The target, a bacterial DUF6378 domain-containing protein: MSEAEYPTTIEQVTSILEQAIEEVGGRAALYDQPDGEESMPKVVKLFNTLYGKDLTVEQGWMIMVLLKAVRSANGDYKRDNYVDLAAYAAFAGKAASD

The starting design, an 81-residue minibinder: QKSSFDDLAKMPLKDLLRFMILIEAFEEFLKSSGSDDEEAFFEYVKKVAERKKEELGGDFNLFPDDYTEEEFKQVAAEVLQ

Predicted structure:
């Protein structure tokens, strides 16, 4: 049986999103945390306490998006950078809705 | 809830780099130790800060002006609880 010769542009785009979904699920599965807390709230609290700031968790995730964008512009193409960007943006969106 | 972009766009680069160091160190710490060992976490913070200094060609102050290394570890221990 013959498959389609090549994935369409849309299929190539959605494969990045599918990999980001797997990354999100993999992060949750790798931790044995009894309460399921995310690491971003802890890091944001640490940063705010140490430096007298008032970042939100959404802003923490948005910083990660910006850092990945800068890293991608300064190096060779790496698909994982864009997978990470998608995952971080989704985490930011969820945090903003809270 | 505040717009995330109003305050973020004004964030000094120094603070952005400090945040980047903390999050990278915390992620490496979780992959290796994963719990309430603030001494190990501090060692990752120092390691990541050294790496960023080499990559960016700058001298970054990891600690707030008013904190010692031991005060940093105390705050980290409270947050990591």

The site is mostly helical. Its hydrophobic middle includes the target's Val43, Leu46, Phe47, Leu50, Ile63, Met64 and Leu67, with charged residues such as Arg27, Glu37 and Arg71 around it. The binder lays its second helix across this surface, while its first and fourth helices and nearby loops add further contacts. All structures and binding outcomes here are computed, not measured.

Per the model, the first candidate, S3M/L16K/M20E, probably enhances recognition of the target. In the binder's second helix, Glu20 keeps methionine's contact with target Leu67, adds Met64 and forms a salt bridge with Arg71. Lys16 stretches across target Ile63, Leu66 and Leu67, where leucine met only Ile63. Both pair a nonpolar stem with a charged tip, which may suit the edge of a hydrophobic patch. Near the binder's N-terminus, Met3 gains packing and a backbone hydrogen bond with target Gln59. The credit cannot be divided, and all three mutations carry forward.

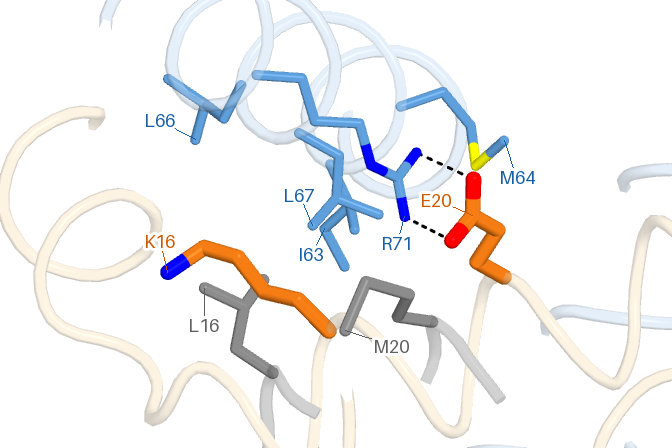
L16K/M20E, with old side chains in gray, new ones in orange, and target Ile63, Met64, Leu66, Leu67 and Arg71 in blue. Dashes in these pictures mark polar contacts in a single prediction; the discussion ignores those that don't recur across predictions.

Binding-wise, L30Q/F41Y/V75S is predicted to match the best design so far. Ser75, in the binder's fourth helix, gives up most of valine's packing against target Thr49 and Leu50. Binder Tyr41 meets target Leu46 as phenylalanine did, and binder position 30 had little contact to lose. The mutations are not kept.

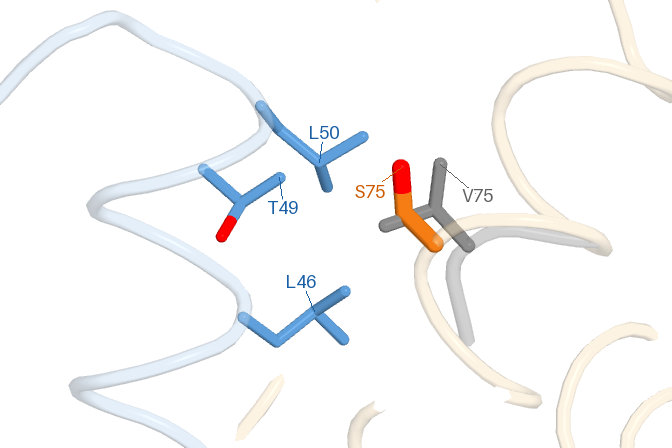
V75S beside target Leu46, Thr49 and Leu50.

If L8I/F26M is made, the binder is expected to bind better. In its first helix, Ile8 trades leucine's contacts with target Met62, Ile63 and Leu66 for Leu55, while keeping Gln59. In its second, Met26 touches target Ser39, Lys42 and Val43, just as phenylalanine did. Flexible methionine may fit there more comfortably, but the contacts alone do not explain the gain. Both mutations join the best design so far.

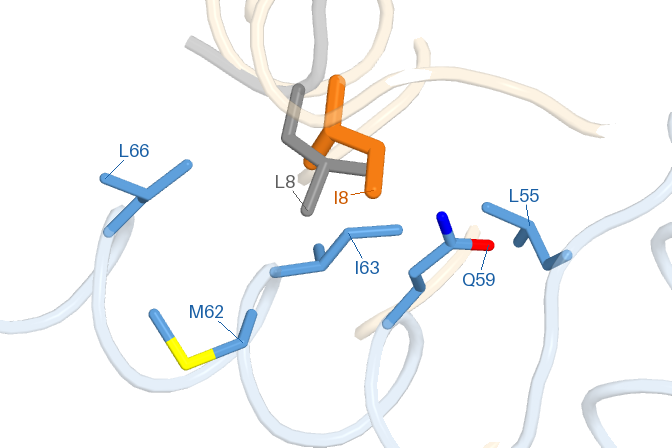
L8I among target Leu55, Gln59, Met62, Ile63 and Leu66.

Following E27D/L62I, the modelled complex is about equally stable. The binder's shorter Asp27 keeps the salt bridge to target Arg27, escapes the like charge of Glu37 and hydrogen-bonds to Ser39. In a binder loop, Ile62 adds a backbone hydrogen bond to target Tyr51. These tidier contacts bring no clear benefit, and neither mutation is kept.

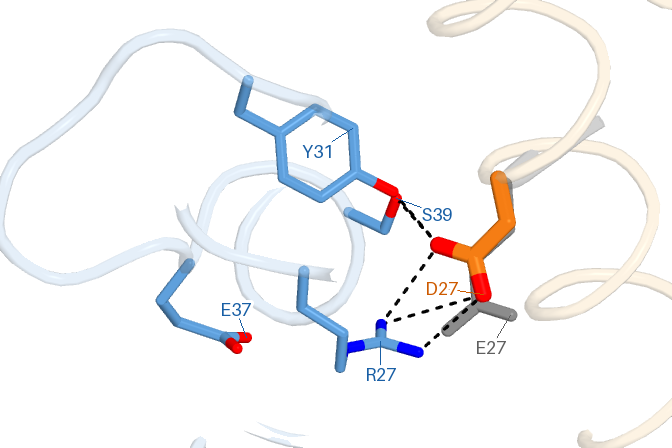
E27D with target Arg27, Tyr31, Glu37 and Ser39.

Taken as a set, I8F/P64E/V75Y appears binding-neutral in the model. The binder's large Phe8 covers the target residues reached by both leucine and isoleucine. Meanwhile, loop residue Glu64 loses proline's contact with target Tyr51, and Tyr75 keeps target Thr49 and Leu50 but lets go of Leu46. Gains and losses may cancel, and the best design so far stands.

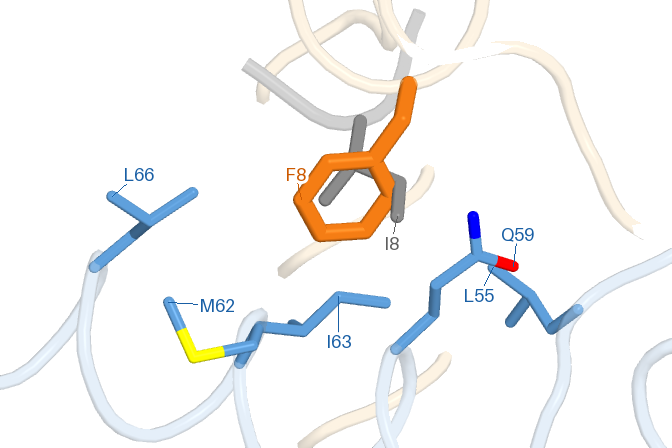
I8F against target Leu55, Gln59, Met62, Ile63 and Leu66.

The model suggests that K16G/E27D leaves affinity lower than before. Binder Asp27 again pairs with target Arg27 and was tolerated earlier, so suspicion falls on Gly16. It removes the side chain that lay across target Ile63, Leu66 and Leu67, and glycine also tends to destabilize helices. The candidate is dropped.

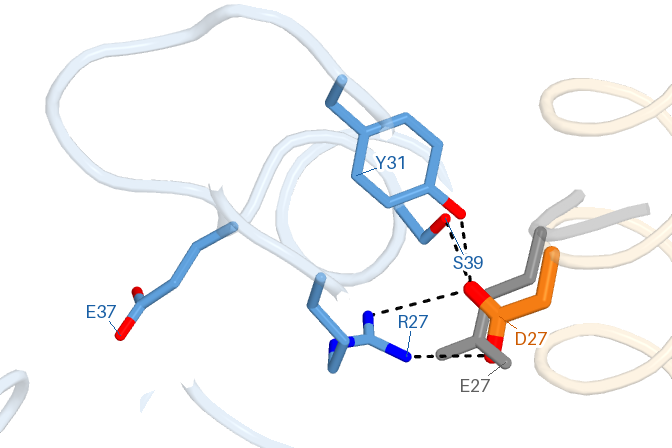
E27D near target Arg27, Tyr31, Glu37 and Ser39.

Per the model, K2N/L62I probably leaves recognition intact. Binder Asn2 retains lysine's hydrogen bond to target Asp54, plausibly because it runs through the backbone. Binder Ile62 once more bonds to target Tyr51, which leucine only brushed, without evident reward. Neither is carried forward.

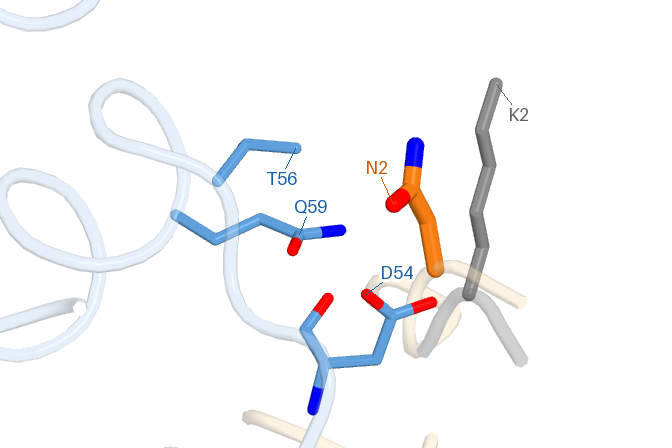
K2N with target Asp54, Thr56 and Gln59.

Predicted binding for E20Y/L22V is severely impaired. Binder Tyr20 still rests against target Met64 and Leu67, but its neutral ring cannot form the salt bridge with Arg71. Binder Val22 keeps target Val43 and Leu46, though valine is shorter than leucine and less at home in a helix. The lost charge pair is a plausible cause, but neither mutation is tested alone. Both are discarded.

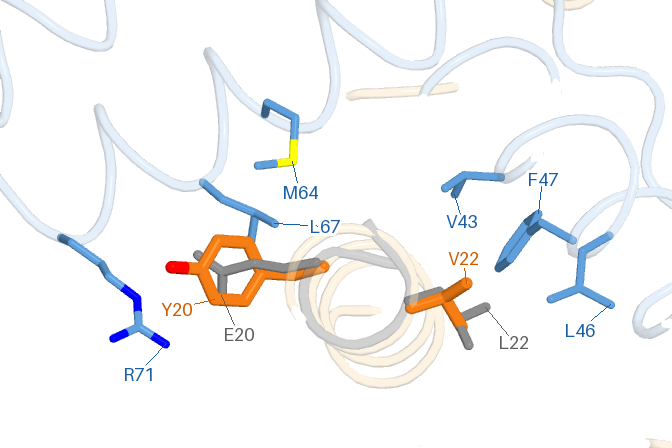
E20Y/L22V with target Val43, Leu46, Phe47, Met64, Leu67 and Arg71.

With K2E/E55M, the binder is expected to bind about equally well. Glu2 loses the backbone hydrogen bond to target Asp54, and Met55, in the binder's third helix, gives up a salt bridge to target Arg71. That second partner for the arginine seems dispensable while binder Glu20 is present. The best design so far is unchanged.

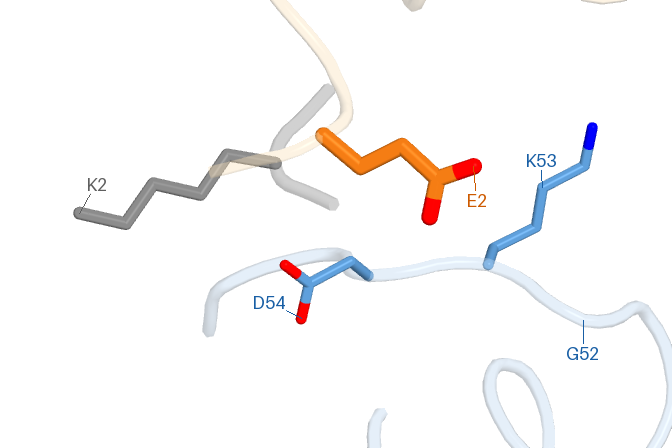
K2E beside target Gly52, Lys53 and Asp54.

After I8L/L30A/P64V, the computed complex is about as stable as before. Binder Leu8 returns to target Met62, Ile63 and Leu66, and Val64 takes over proline's contact with target Tyr51. The binder's small Ala30 abandons target Tyr31, Glu38, Ser39 and Lys42. Reverting position 8 at no apparent cost hints that Met26 drove the earlier gain, though the accompanying mutations blur that inference. None is kept.

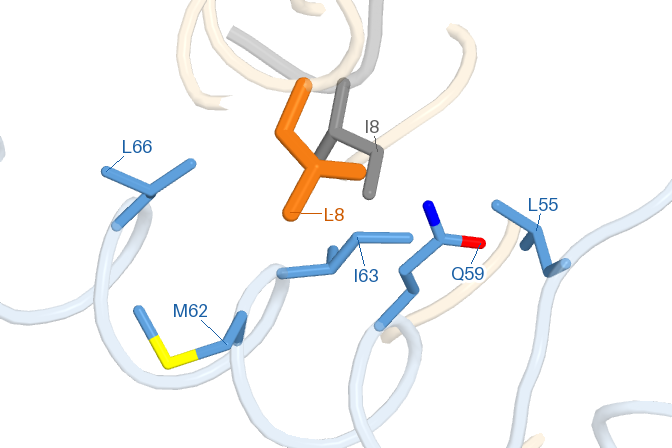
I8L among target Leu55, Gln59, Met62, Ile63 and Leu66.

As a pair, K2P/V75I appears neutral for predicted binding. Binder Pro2 exchanges the hydrogen bond to target Asp54 for packing against Thr56. Binder Ile75 touches target Leu46, Thr49 and Leu50 as valine did, so its extra carbon finds no new partner. The pair is set aside.

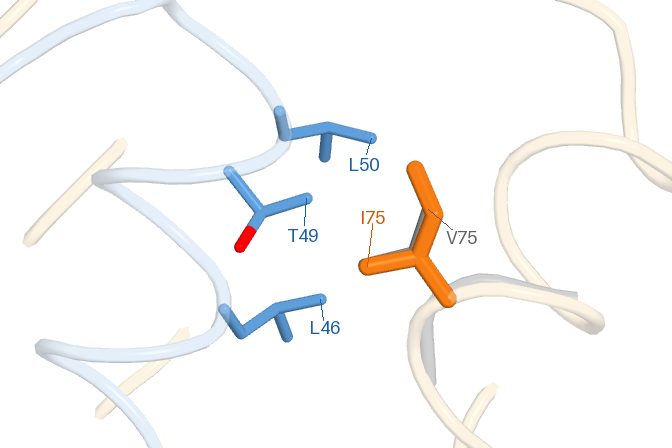
V75I against target Leu46, Thr49 and Leu50.

The model suggests that I23A/V75A leaves affinity roughly where it was. In the binder's second helix, Ala23 keeps target Val43 and Met64 but loses Ser39 and Met40, while binder Ala75 only grazes valine's former partners. Alanine's preference for helices may offset the lost packing. Neither mutation is adopted.

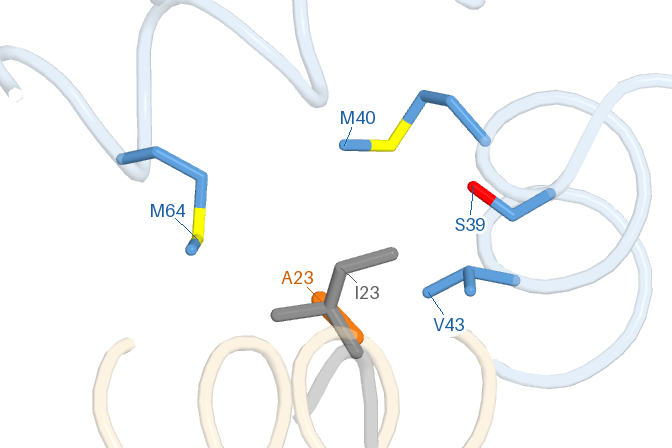
I23A with target Ser39, Met40, Val43 and Met64.

Per the model, Y67L/A76L probably impairs recognition. In the binder loop before the fourth helix, Leu67 still meets target Leu50 but lacks the hydroxyl for tyrosine's hydrogen bond to the backbone of target Thr49. Binder position 76 hardly reaches target Leu46 with either side chain. The missing bond may be responsible, or the bulkier Leu76 may disturb the binder's own packing. Both are dropped.

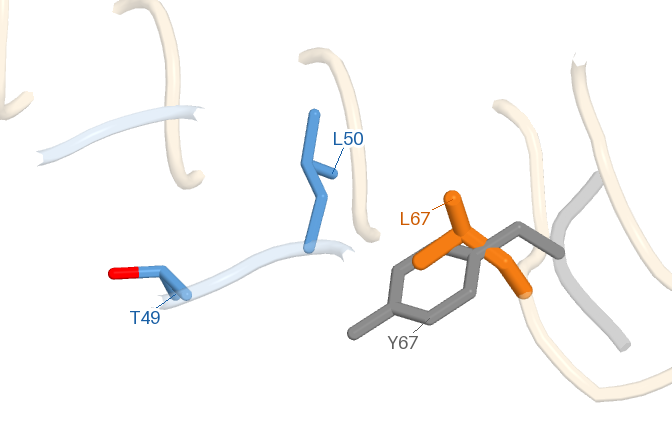
Y67L beside target Thr49 and Leu50.

Binding-wise, K2E/F72Y is predicted to be impaired. Binder Glu2 loses its hold on target Asp54, but the same mutation was tolerated earlier, which points toward Tyr72. Phenylalanine at this fourth-helix position touches target Leu46 and Leu50, whereas tyrosine keeps only Leu50, perhaps because its hydroxyl fits poorly in nonpolar surroundings. The best design so far stays.

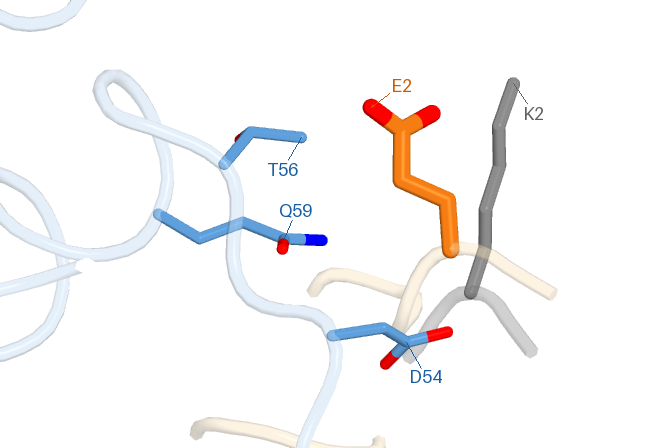
K2E with target Asp54, Thr56 and Gln59.

If Q1N/I23P/L30E is made, the binder is expected to bind far worse. Pro23 touches target Val43 and Met64, just as the tolerated alanine did, so lost side-chain contacts there are a poor explanation. More likely, proline distorts the binder's main interface helix, where Glu20 also slips off target Met64. Binder Glu30 may contribute by shedding leucine's packing and bringing a negative charge toward target Glu38, while binder position 1 had almost no contact to lose. All three are discarded.

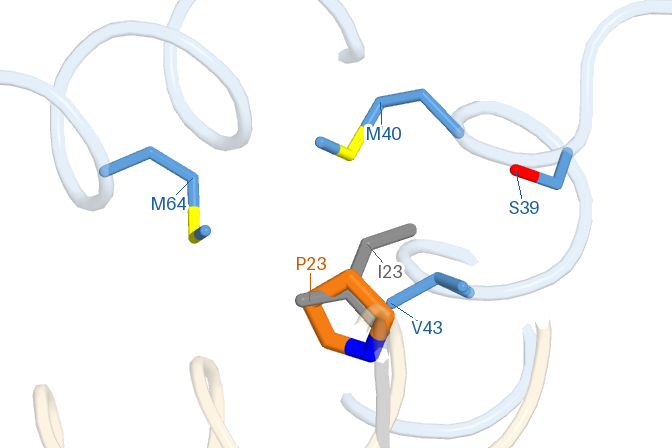
I23P with target Ser39, Met40, Val43 and Met64.

Following Q1K/L22M, the modelled complex is about equally stable. Binder Met22 preserves leucine's contacts with target Val43 and Leu46 and extends to Phe47, while the binder's first residue merely skims target Thr56 instead of Asp54. The longer reach brings no clear advantage, and neither mutation is kept.

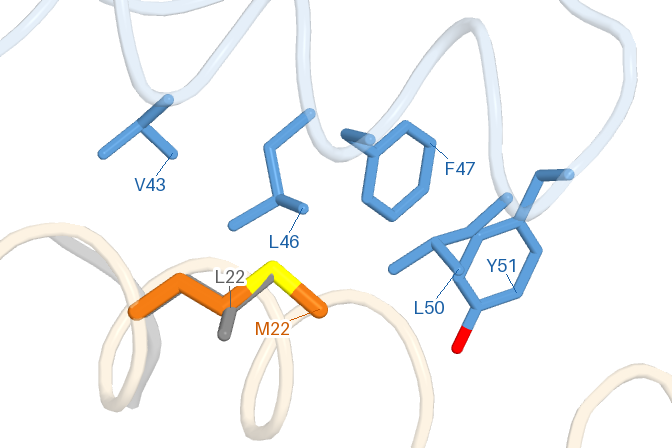
L22M among target Val43, Leu46, Phe47, Leu50 and Tyr51.

The best design overall carries S3M/L8I/L16K/M20E/F26M. It is predicted to bind better than the start, and its interface is modelled with confidence.

Its sequence: QKMSFDDIAKMPLKDKLRFEILIEAMEEFLKSSGSDDEEAFFEYVKKVAERKKEELGGDFNLFPDDYTEEEFKQVAAEVLQ

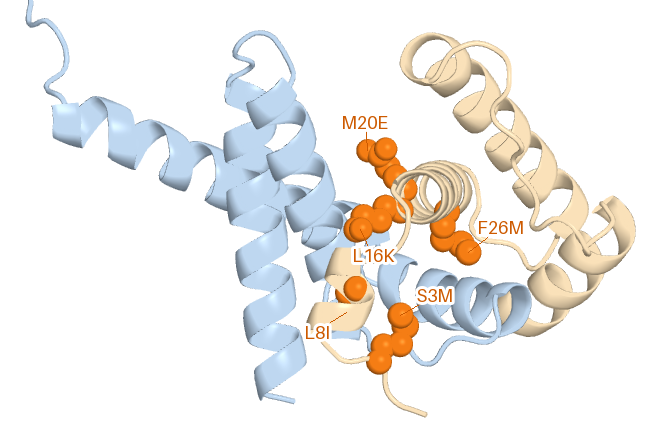
The whole final complex, with the target in pale blue, the binder in pale orange and the mutated side chains as orange spheres.

The predictions favor an unbroken second helix with a hydrophobic center and well-placed charges. Binder Phe19, never mutated, sits among target Val43, Phe47, Ile63 and their neighbors, supported by leucine or methionine at binder position 22 and methionine at 26. Beside it, the favored design has a long side chain at 16, lying over target Ile63, Leu66 and Leu67, and glutamate at 20, paired with target Arg71. Around target Leu46, Thr49 and Leu50, the predictions prefer the binder's nonpolar Phe72 and hydrogen-bonding Tyr67.

Binder positions 2, 8, 30, 64 and 75 accept varied side chains, and either acidic residue serves at 27. The changes to avoid, each inferred from combined mutations, are glycine or proline in the main helix, removing the charge at 20 while shortening 22, taking the hydroxyl from 67 and adding one at 72.